The binder, an antibody Fv, covers a mostly helical face of a bacterial DUF4242 domain-containing protein, along with the adjoining loops. This surface mixes hydrophobic patches with charged side chains. All structures and binding outcomes described here come from computation, not measurement.

Target: MHRYMVVRTFPAGALAGLDAAGKKAVNKCNSTHNVKWVYSYANADKTKTFCIYEGPNEQAIRDAAASNKIPVDDIIEIPVVLKPK

Starting design: VH: DVQLQESGPSLVKPSQTLSLTCSVTGDSDGDFVLSWIRKFPGNRLEYMGYVNFLGLFMYNPSLKSRISITRDTSKNQYYLDLNSVTTEDTATYYCANDYVGYWGQGTLVTVSA VL: DIVLTQSPATLSVTPGNSVSLSCRASQSRISIEHWYQQKSHESPRLLIKFKNRRTSGIPSRFSGSGSGTDFTLSINSVETEDFGMYFCQQDYNFRTTFGGGTKLEIK

The predicted pose of the binder on its target:
Amino acid sequence: MHRYMVVRTFPAGALAGLDAAGKKAVNKCNSTHNVKWVYSYANADKTKTFCIYEGPNEQAIRDAAASNKIPVDDIIEIPVVLKPK
Amino acid sequence: DVQLQESGPSLVKPSQTLSLTCSVTGDSDGDFVLSWIRKFPGNRLEYMGYVNFLGLFMYNPSLKSRISITRDTSKNQYYLDLNSVTTEDTATYYCANDYVGYWGQGTLVTVSA
Amino acid sequence: DIVLTQSPATLSVTPGNSVSLSCRASQSRISIEHWYQQKSHESPRLLIKFKNRRTSGIPSRFSGSGSGTDFTLSINSVETEDFGMYFCQQDYNFRTTFGGGTKLEIK
């Protein structure tokens, strides 16, 4: 399993409907690809997200996004952790 | 298992709005990506658009000014509206989760004066 | 727009023989390829997703391969139940398109 950052751009308001059911659906779909959504950061209006994922390879991350029908701007493998201490 | 069923009129006049409903039943907990796909006479398939479980919807650019895909999660129903139809919109219309492989039976809609 | 060209348009085969169905993309961008079977009076059935992953319940005689712009669905030892239409699909950047189909028929 490897760690990836996925960059996404959304139309305004696209994430307004995200709720527990939607998150459950994302997680269910990701699990069929051996992909795990860990957490995301978003800008204030939620039009740009930076999502942390775990998966076997980049293609699995892309396939999961395609199955979920959510956008991907870029996928960057981020195996190194830099801590302030 | 999940079952999808299209419903709506089988005959629509030119310039009217074609409106279809997809009802989803079975094991799904409303966590469904729903696509609309149509098959023209001559066996050509066209992907019309989708709505996902985030409420994000995307439309085929060739249809973008005429198409609307919406959902009612409380009823587990999805809707297709296609405005200003012509005889070229005559097709069999399917609702589907095409990546999981669940498809409705399809409904033939004829656009005729 | 990515155009998918399937060939041949019609493929006649004697049951027991093996066949390959071709799907060619108009652009060399990253493509996700899926394959569907549609028999007469039935809805499309997803056979292969993401180039080479069989959907649950699809017999092992079906396999997918390809890279770049050239993709292939292979059917080893065609059975009488396999006759019908076959479509390829790509999904890249919210642009989903289908190929024109290949009709697999008994020789």

Numbering is sequential along each chain. Binder residues are marked VH or VL, and unmarked residues are the target's. Each variant is built on and compared with the running best, initially the starting design.

The first variant has aspartate in place of VH Leu54, a CDR-H2 residue resting against target Leu18 and Ile70. It is a much poorer predicted binder. No reliable complex emerges, probably because a carboxylate is costly to bury beside these hydrophobic residues.

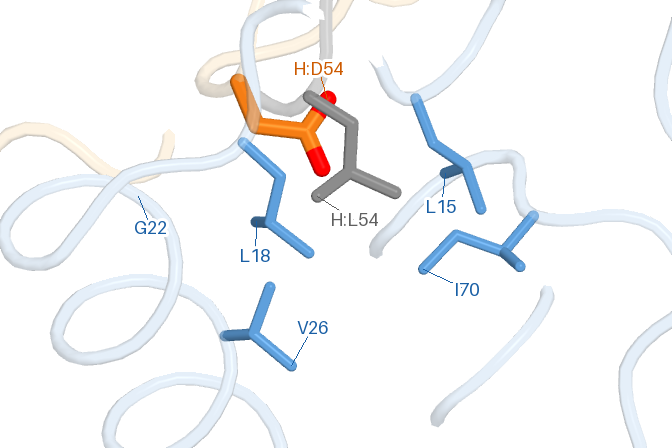
Aspartate (orange) in place of VH Leu54 (gray), with target residues including Leu18, Val26 and Ile70 in blue. Dashes in these pictures mark polar contacts in a single prediction; the text counts only contacts that most of the models share.

Tyrosine in place of VH Asn52 replaces a CDR-H2 side chain that hydrogen-bonds to the backbone of Asn68 and Lys69. The result is a far poorer predicted binder. Its placement is uncertain, and the ring may be too bulky to sit so near the target backbone.

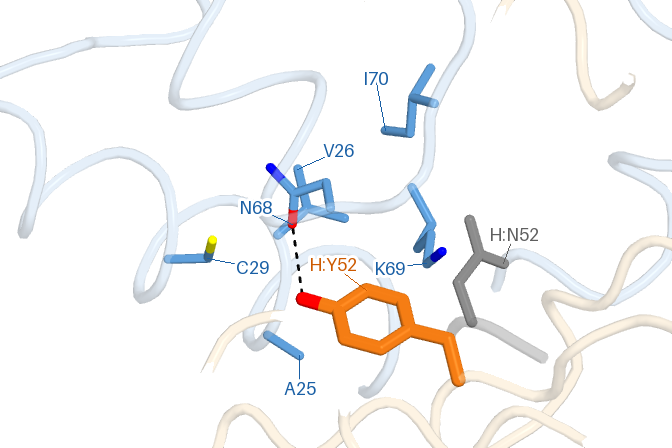
Tyrosine in place of VH Asn52, with target Asn68, Lys69 and Ile70.

Next comes leucine in place of VH Phe53, which lies against Ala25, Val26 and Asn68. This variant is a much better predicted binder and becomes the running best. The leucine keeps those contacts, adds Cys29 and hydrogen-bonds to Asn68 through its own backbone. The pose shifts, and VH Asp31 loses its salt bridge to Lys28. The smaller side chain probably lets the loop settle more snugly.

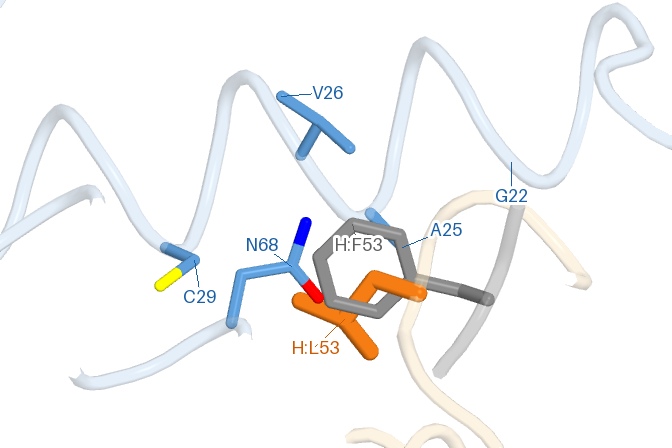
Leucine in place of VH Phe53, with target Ala25, Val26, Cys29 and Asn68.

One variant combines tyrosine in place of VH Leu56, which touches Ala14, with lysine in place of VL Arg53, which forms a salt bridge with Asp63. Together they give a much poorer predicted binder. The tyrosine still meets Ala14, but the lysine finds no lasting partner, and CDR-H2 loses hydrogen bonds to Asn68. The missing salt bridge may matter, though neither mutation is tested alone.

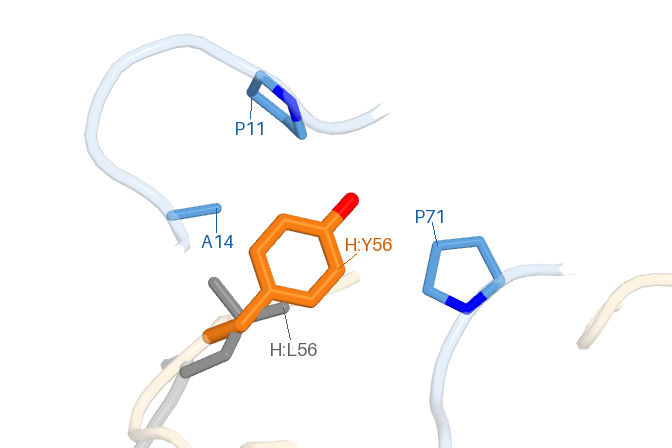
Tyrosine in place of VH Leu56, with target Pro11, Ala14 and Pro71.

Arginine in place of VH Asp31 reverses the charge of a CDR-H1 residue that now contacts Ala25. The variant is a better predicted binder and is carried forward. The arginine lies along Ala21 and Ala25 and forms a salt bridge with Asp19, suggesting that both its length and its charge suit the site.

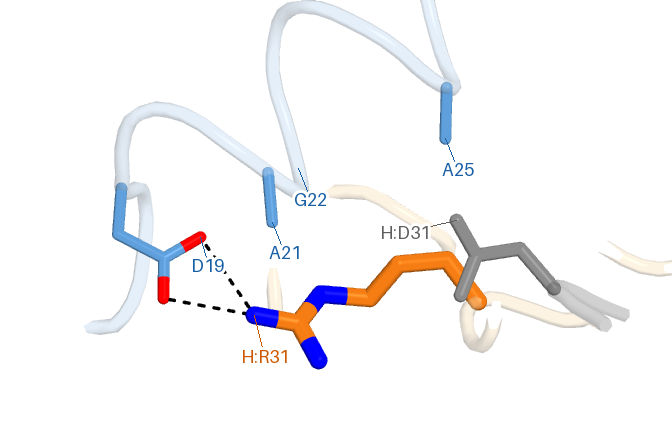
Arginine in place of VH Asp31, with target Asp19, Ala21 and Ala25.

Methionine in place of VH Leu53 alters the contact with Ala25, Val26, Cys29 and Asn68. This yields a poorer predicted binder. Like the original phenylalanine, methionine misses Cys29 and the backbone hydrogen bond to Asn68, so leucine's branched shape seems to matter beyond hydrophobicity.

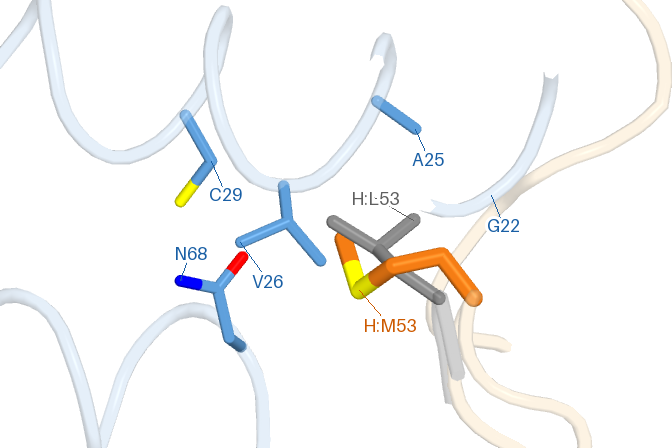
Methionine in place of VH Leu53, with target Ala25, Val26, Cys29 and Asn68.

Valine in place of VH Asp29 changes a CDR-H1 residue that only grazes Lys28. It makes a much poorer predicted binder. The valine stays clear of the target, and CDR-H2 loses hydrogen bonds to Asn68. So slight an original contact does not explain the drop, which may reflect a change in loop shape.

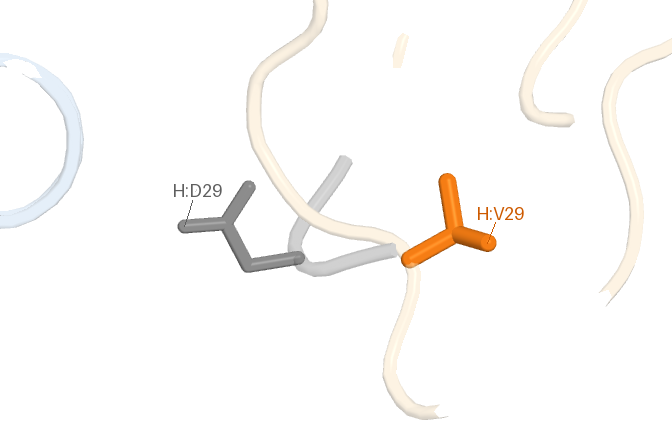
Valine in place of VH Asp29, with the old binder laid onto the new pose and no target residue near enough to draw.

With serine in place of VH Asn52, a shorter side chain replaces one that touches Asn68 and hydrogen-bonds to its backbone. A far poorer predicted binder results. The serine meets Lys69 instead, and VH Leu53 also loses its hydrogen bond to Asn68. Serine is probably too short to anchor the loop.

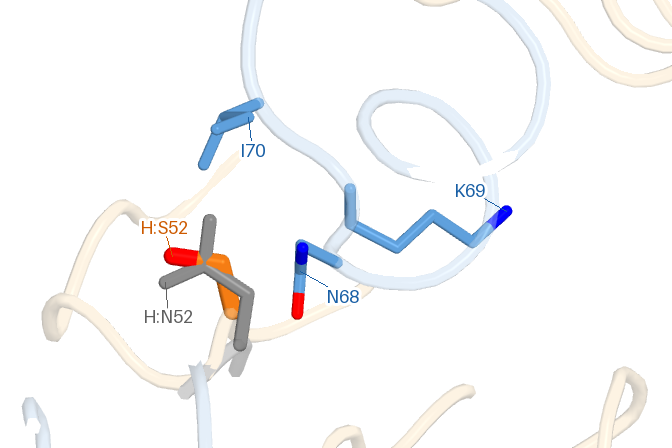
Serine in place of VH Asn52, with target Asn68, Lys69 and Ile70.

In CDR-L3, serine in place of VL Phe94 removes a ring that covers Phe10, Pro11 and Pro71. This variant is a much poorer predicted binder. The serine merely brushes Ile70 and Pro71, likely leaving the hydrophobic patch exposed.

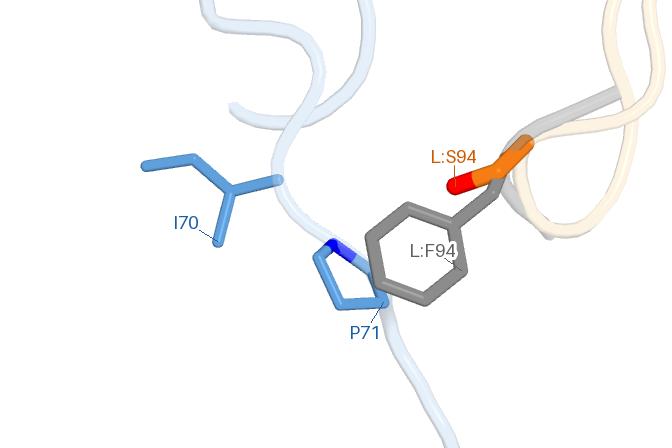
Serine in place of VL Phe94, with target Ile70 and Pro71.

The next variant has serine in place of VH Leu54 and methionine in place of VH Leu56. The former leucine contacts Phe10, Leu18 and Ile70 and shares a backbone hydrogen bond with Leu18, while the latter touches Ala14. The pair makes a better predicted binder, and both mutations enter the running best. The serine keeps the backbone bond and adds a hydrogen bond to Asn68, while the methionine spans Ala14 and Phe10. One may supply a polar anchor as the other takes over hydrophobic cover, but their contributions cannot be separated.

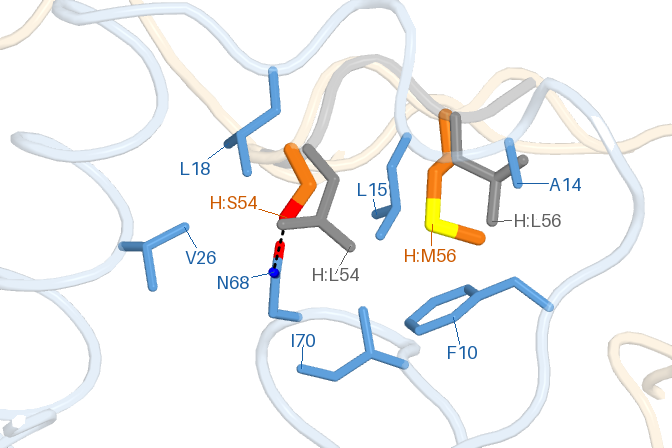
Serine in place of VH Leu54 and methionine in place of VH Leu56, with target Phe10, Ala14, Leu18 and Asn68.

Glutamine in place of VH Asn52 lengthens the amide side chain that hydrogen-bonds to the Asn68 backbone. The variant is a far poorer predicted binder, with no dependable binding geometry. Taken with tyrosine and serine, this suggests that the site needs asparagine's particular reach.

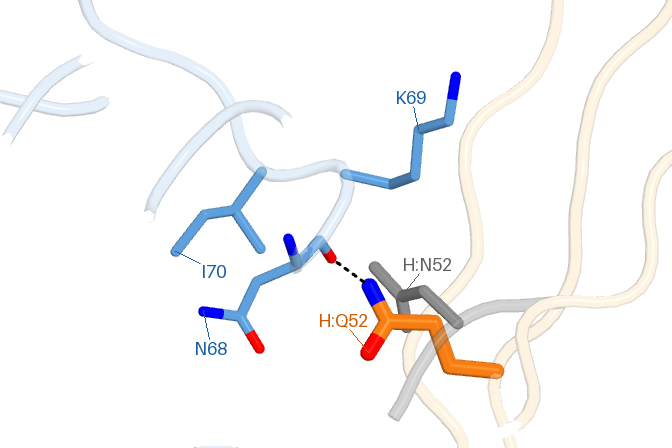
Glutamine in place of VH Asn52, with target Asn68, Lys69 and Ile70.

Tyrosine in place of VL Phe94 adds a hydroxyl to the ring over Phe10, Pro11 and Pro71. It is a comparable predicted binder, and the running best keeps phenylalanine. The tyrosine loses Phe10 but stays on both prolines, so ring contact with them appears to be the main requirement.

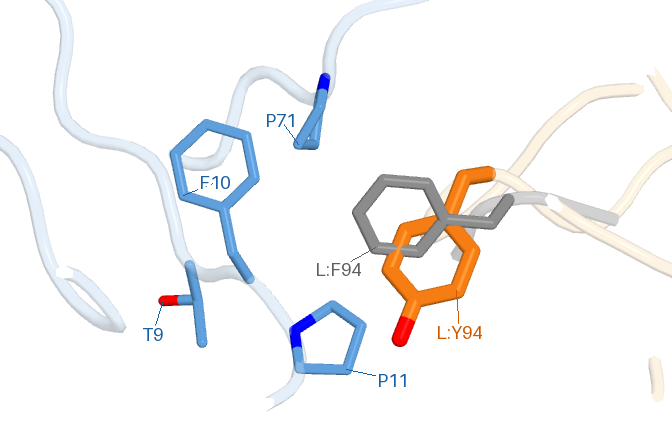
Tyrosine in place of VL Phe94, with target Phe10, Pro11 and Pro71.

Serine in place of VH Val33 changes a CDR-H1 residue that leans on Lys69. The outcome is a much poorer predicted binder. The serine only skims Ser67 and Lys69, and CDR-H2 loses hydrogen bonds to Asn68. Valine probably supports the lysine's aliphatic stem and helps position the neighboring loop.

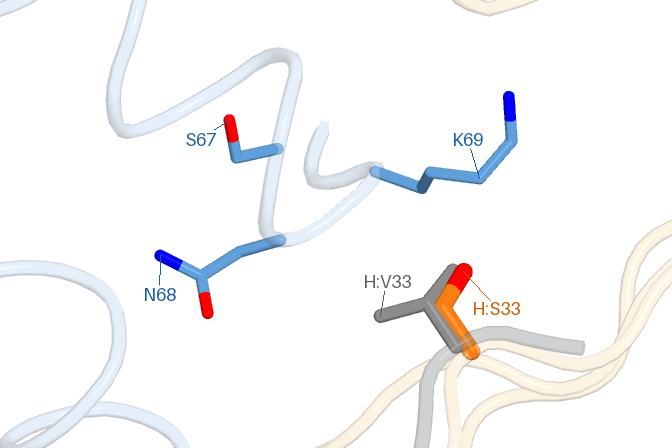
Serine in place of VH Val33, with target Ser67, Asn68 and Lys69.

Glutamine in place of VH Asp29 neutralizes a residue that now forms a salt bridge with Lys28. This is an about equally good predicted binder, and the aspartate stays. Glutamine still touches Lys28, without the salt bridge. Given the valine result, the position may need a polar, loop-compatible residue more than a charge.

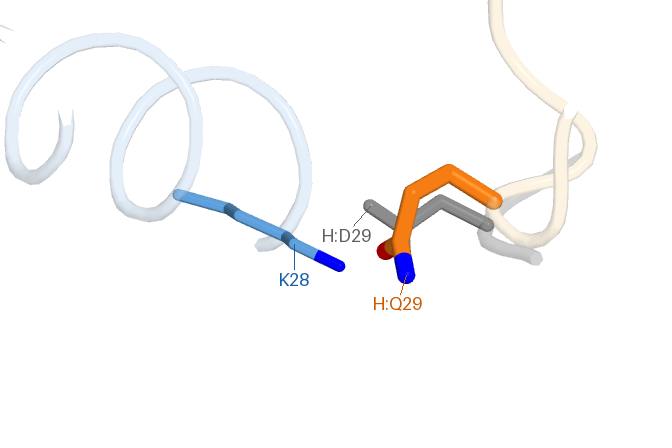
Glutamine in place of VH Asp29, with target Lys28.

Another variant carries glutamate in place of VH Ser28, which hydrogen-bonds to target Lys28, and phenylalanine in place of VH Ser54, which hydrogen-bonds to Leu18 and Asn68. It is a far poorer predicted binder. The glutamate forms a salt bridge with Lys28, and the phenylalanine meets Leu15, Leu18 and Ile70 but makes neither of the serine's hydrogen bonds. VH Leu53 also loses Cys29. The ring may crowd the loop, although either mutation could be responsible.

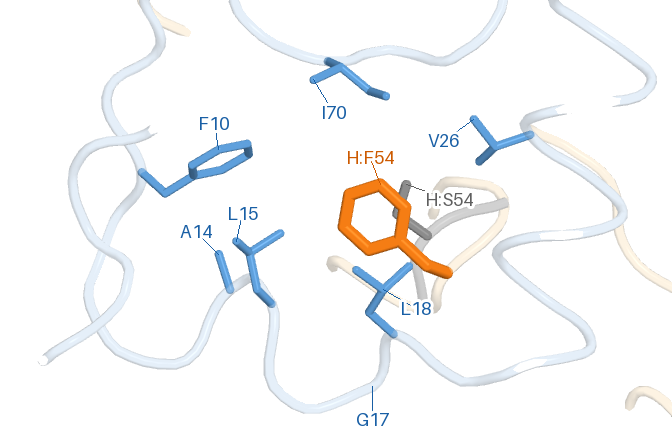
Phenylalanine in place of VH Ser54, with target Leu15, Leu18 and Ile70.

In CDR-H3, glutamine in place of VH Asp98 removes the charge from a salt bridge with Lys69. This produces a much poorer predicted binder. The glutamine hardly reaches Lys69, and VH Tyr99 loses its hydrogen bond to Asp63. The lysine, hemmed in by binder side chains, likely needs a countercharge here.

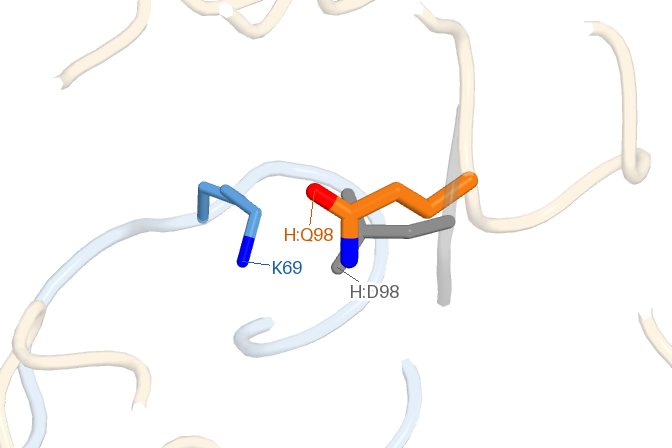
Glutamine in place of VH Asp98, with target Lys69.

Threonine in place of VH Val33, which contacts Lys69, is paired with aspartate in place of VH Ser54, which hydrogen-bonds to Leu18 and Asn68. The combination is a far poorer predicted binder. It has no reliable pose. Aspartate at this position did the same on its own earlier, making it a likely cause, while threonine's effect remains unknown.

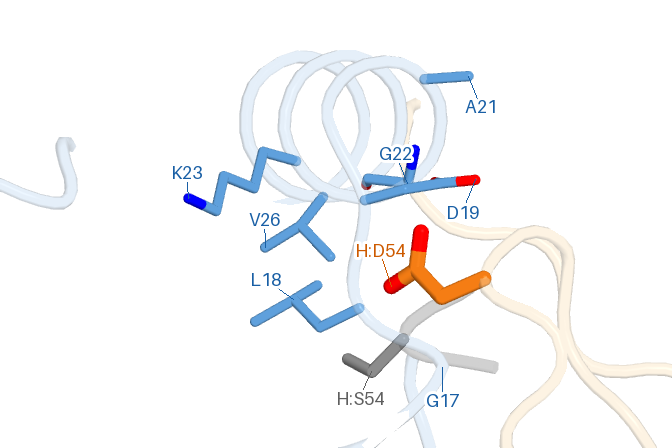
Aspartate in place of VH Ser54, with the variant laid onto the earlier design's pose near target Leu18, Asp19 and Val26.

A further variant has alanine in place of VH Arg31, which engages Asp19, Ala21 and Ala25, and alanine in place of VH Ser35, which lightly touches Lys69. It is a much poorer predicted binder. Neither alanine maintains contact with the target. Losing the arginine's salt bridge is a plausible reason, but the serine may also contribute.

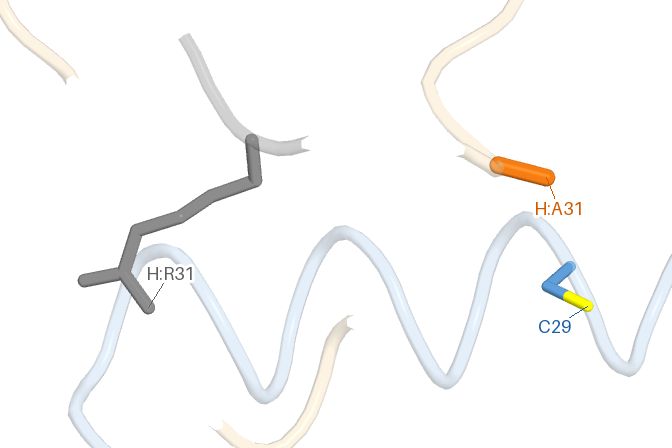
Alanine in place of VH Arg31, with the old binder laid onto the new pose and target Cys29 drawn.

The best design overall carries VH Arg31, Leu53, Ser54 and Met56, with VL unchanged. It is a much better predicted binder than the starting design, and its interface is modelled with confidence.

Final design: VH: DVQLQESGPSLVKPSQTLSLTCSVTGDSDGRFVLSWIRKFPGNRLEYMGYVNLSGMFMYNPSLKSRISITRDTSKNQYYLDLNSVTTEDTATYYCANDYVGYWGQGTLVTVSA VL: DIVLTQSPATLSVTPGNSVSLSCRASQSRISIEHWYQQKSHESPRLLIKFKNRRTSGIPSRFSGSGSGTDFTLSINSVETEDFGMYFCQQDYNFRTTFGGGTKLEIK

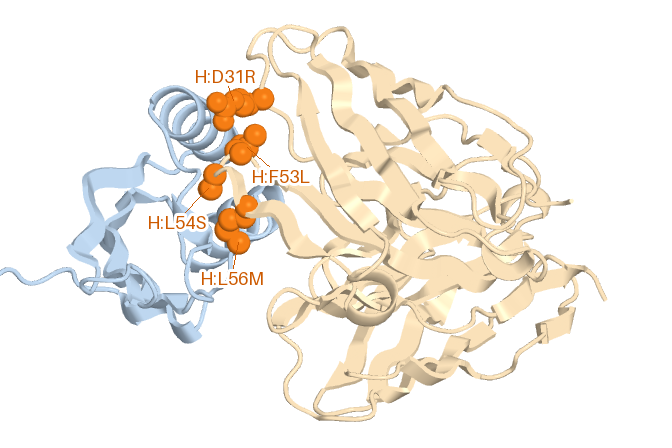
The final complex, with the target in pale blue, the binder in pale orange and side chains that differ from the start as orange spheres.

Against this target, the predictions favor a close fit around Asn68 and Lys69. The lysine is held by the negative charge of VH Asp98, the nonpolar VH Val33, and hydrogen bonds from VH Tyr47 and Tyr50. Asn68 is best met by asparagine at VH position 52 and leucine at 53, the latter also reaching Ala25, Val26 and Cys29. Serine at VH 54 and methionine at 56 are favored as a pair. Around this center, the models prefer arginine at VH 31 facing Asp19, a polar residue at VH 29 beside Lys28, and an aromatic ring at VL 94 over Pro11 and Pro71. VH Tyr99, VL Phe50 and VL Arg53 cover the helix bearing Asp63, though none is varied alone. The predictions argue against aspartate at VH 54, resizing VH Asn52, neutralizing VH Asp98, valine at VH 29, and serine at VH 33 or VL 94.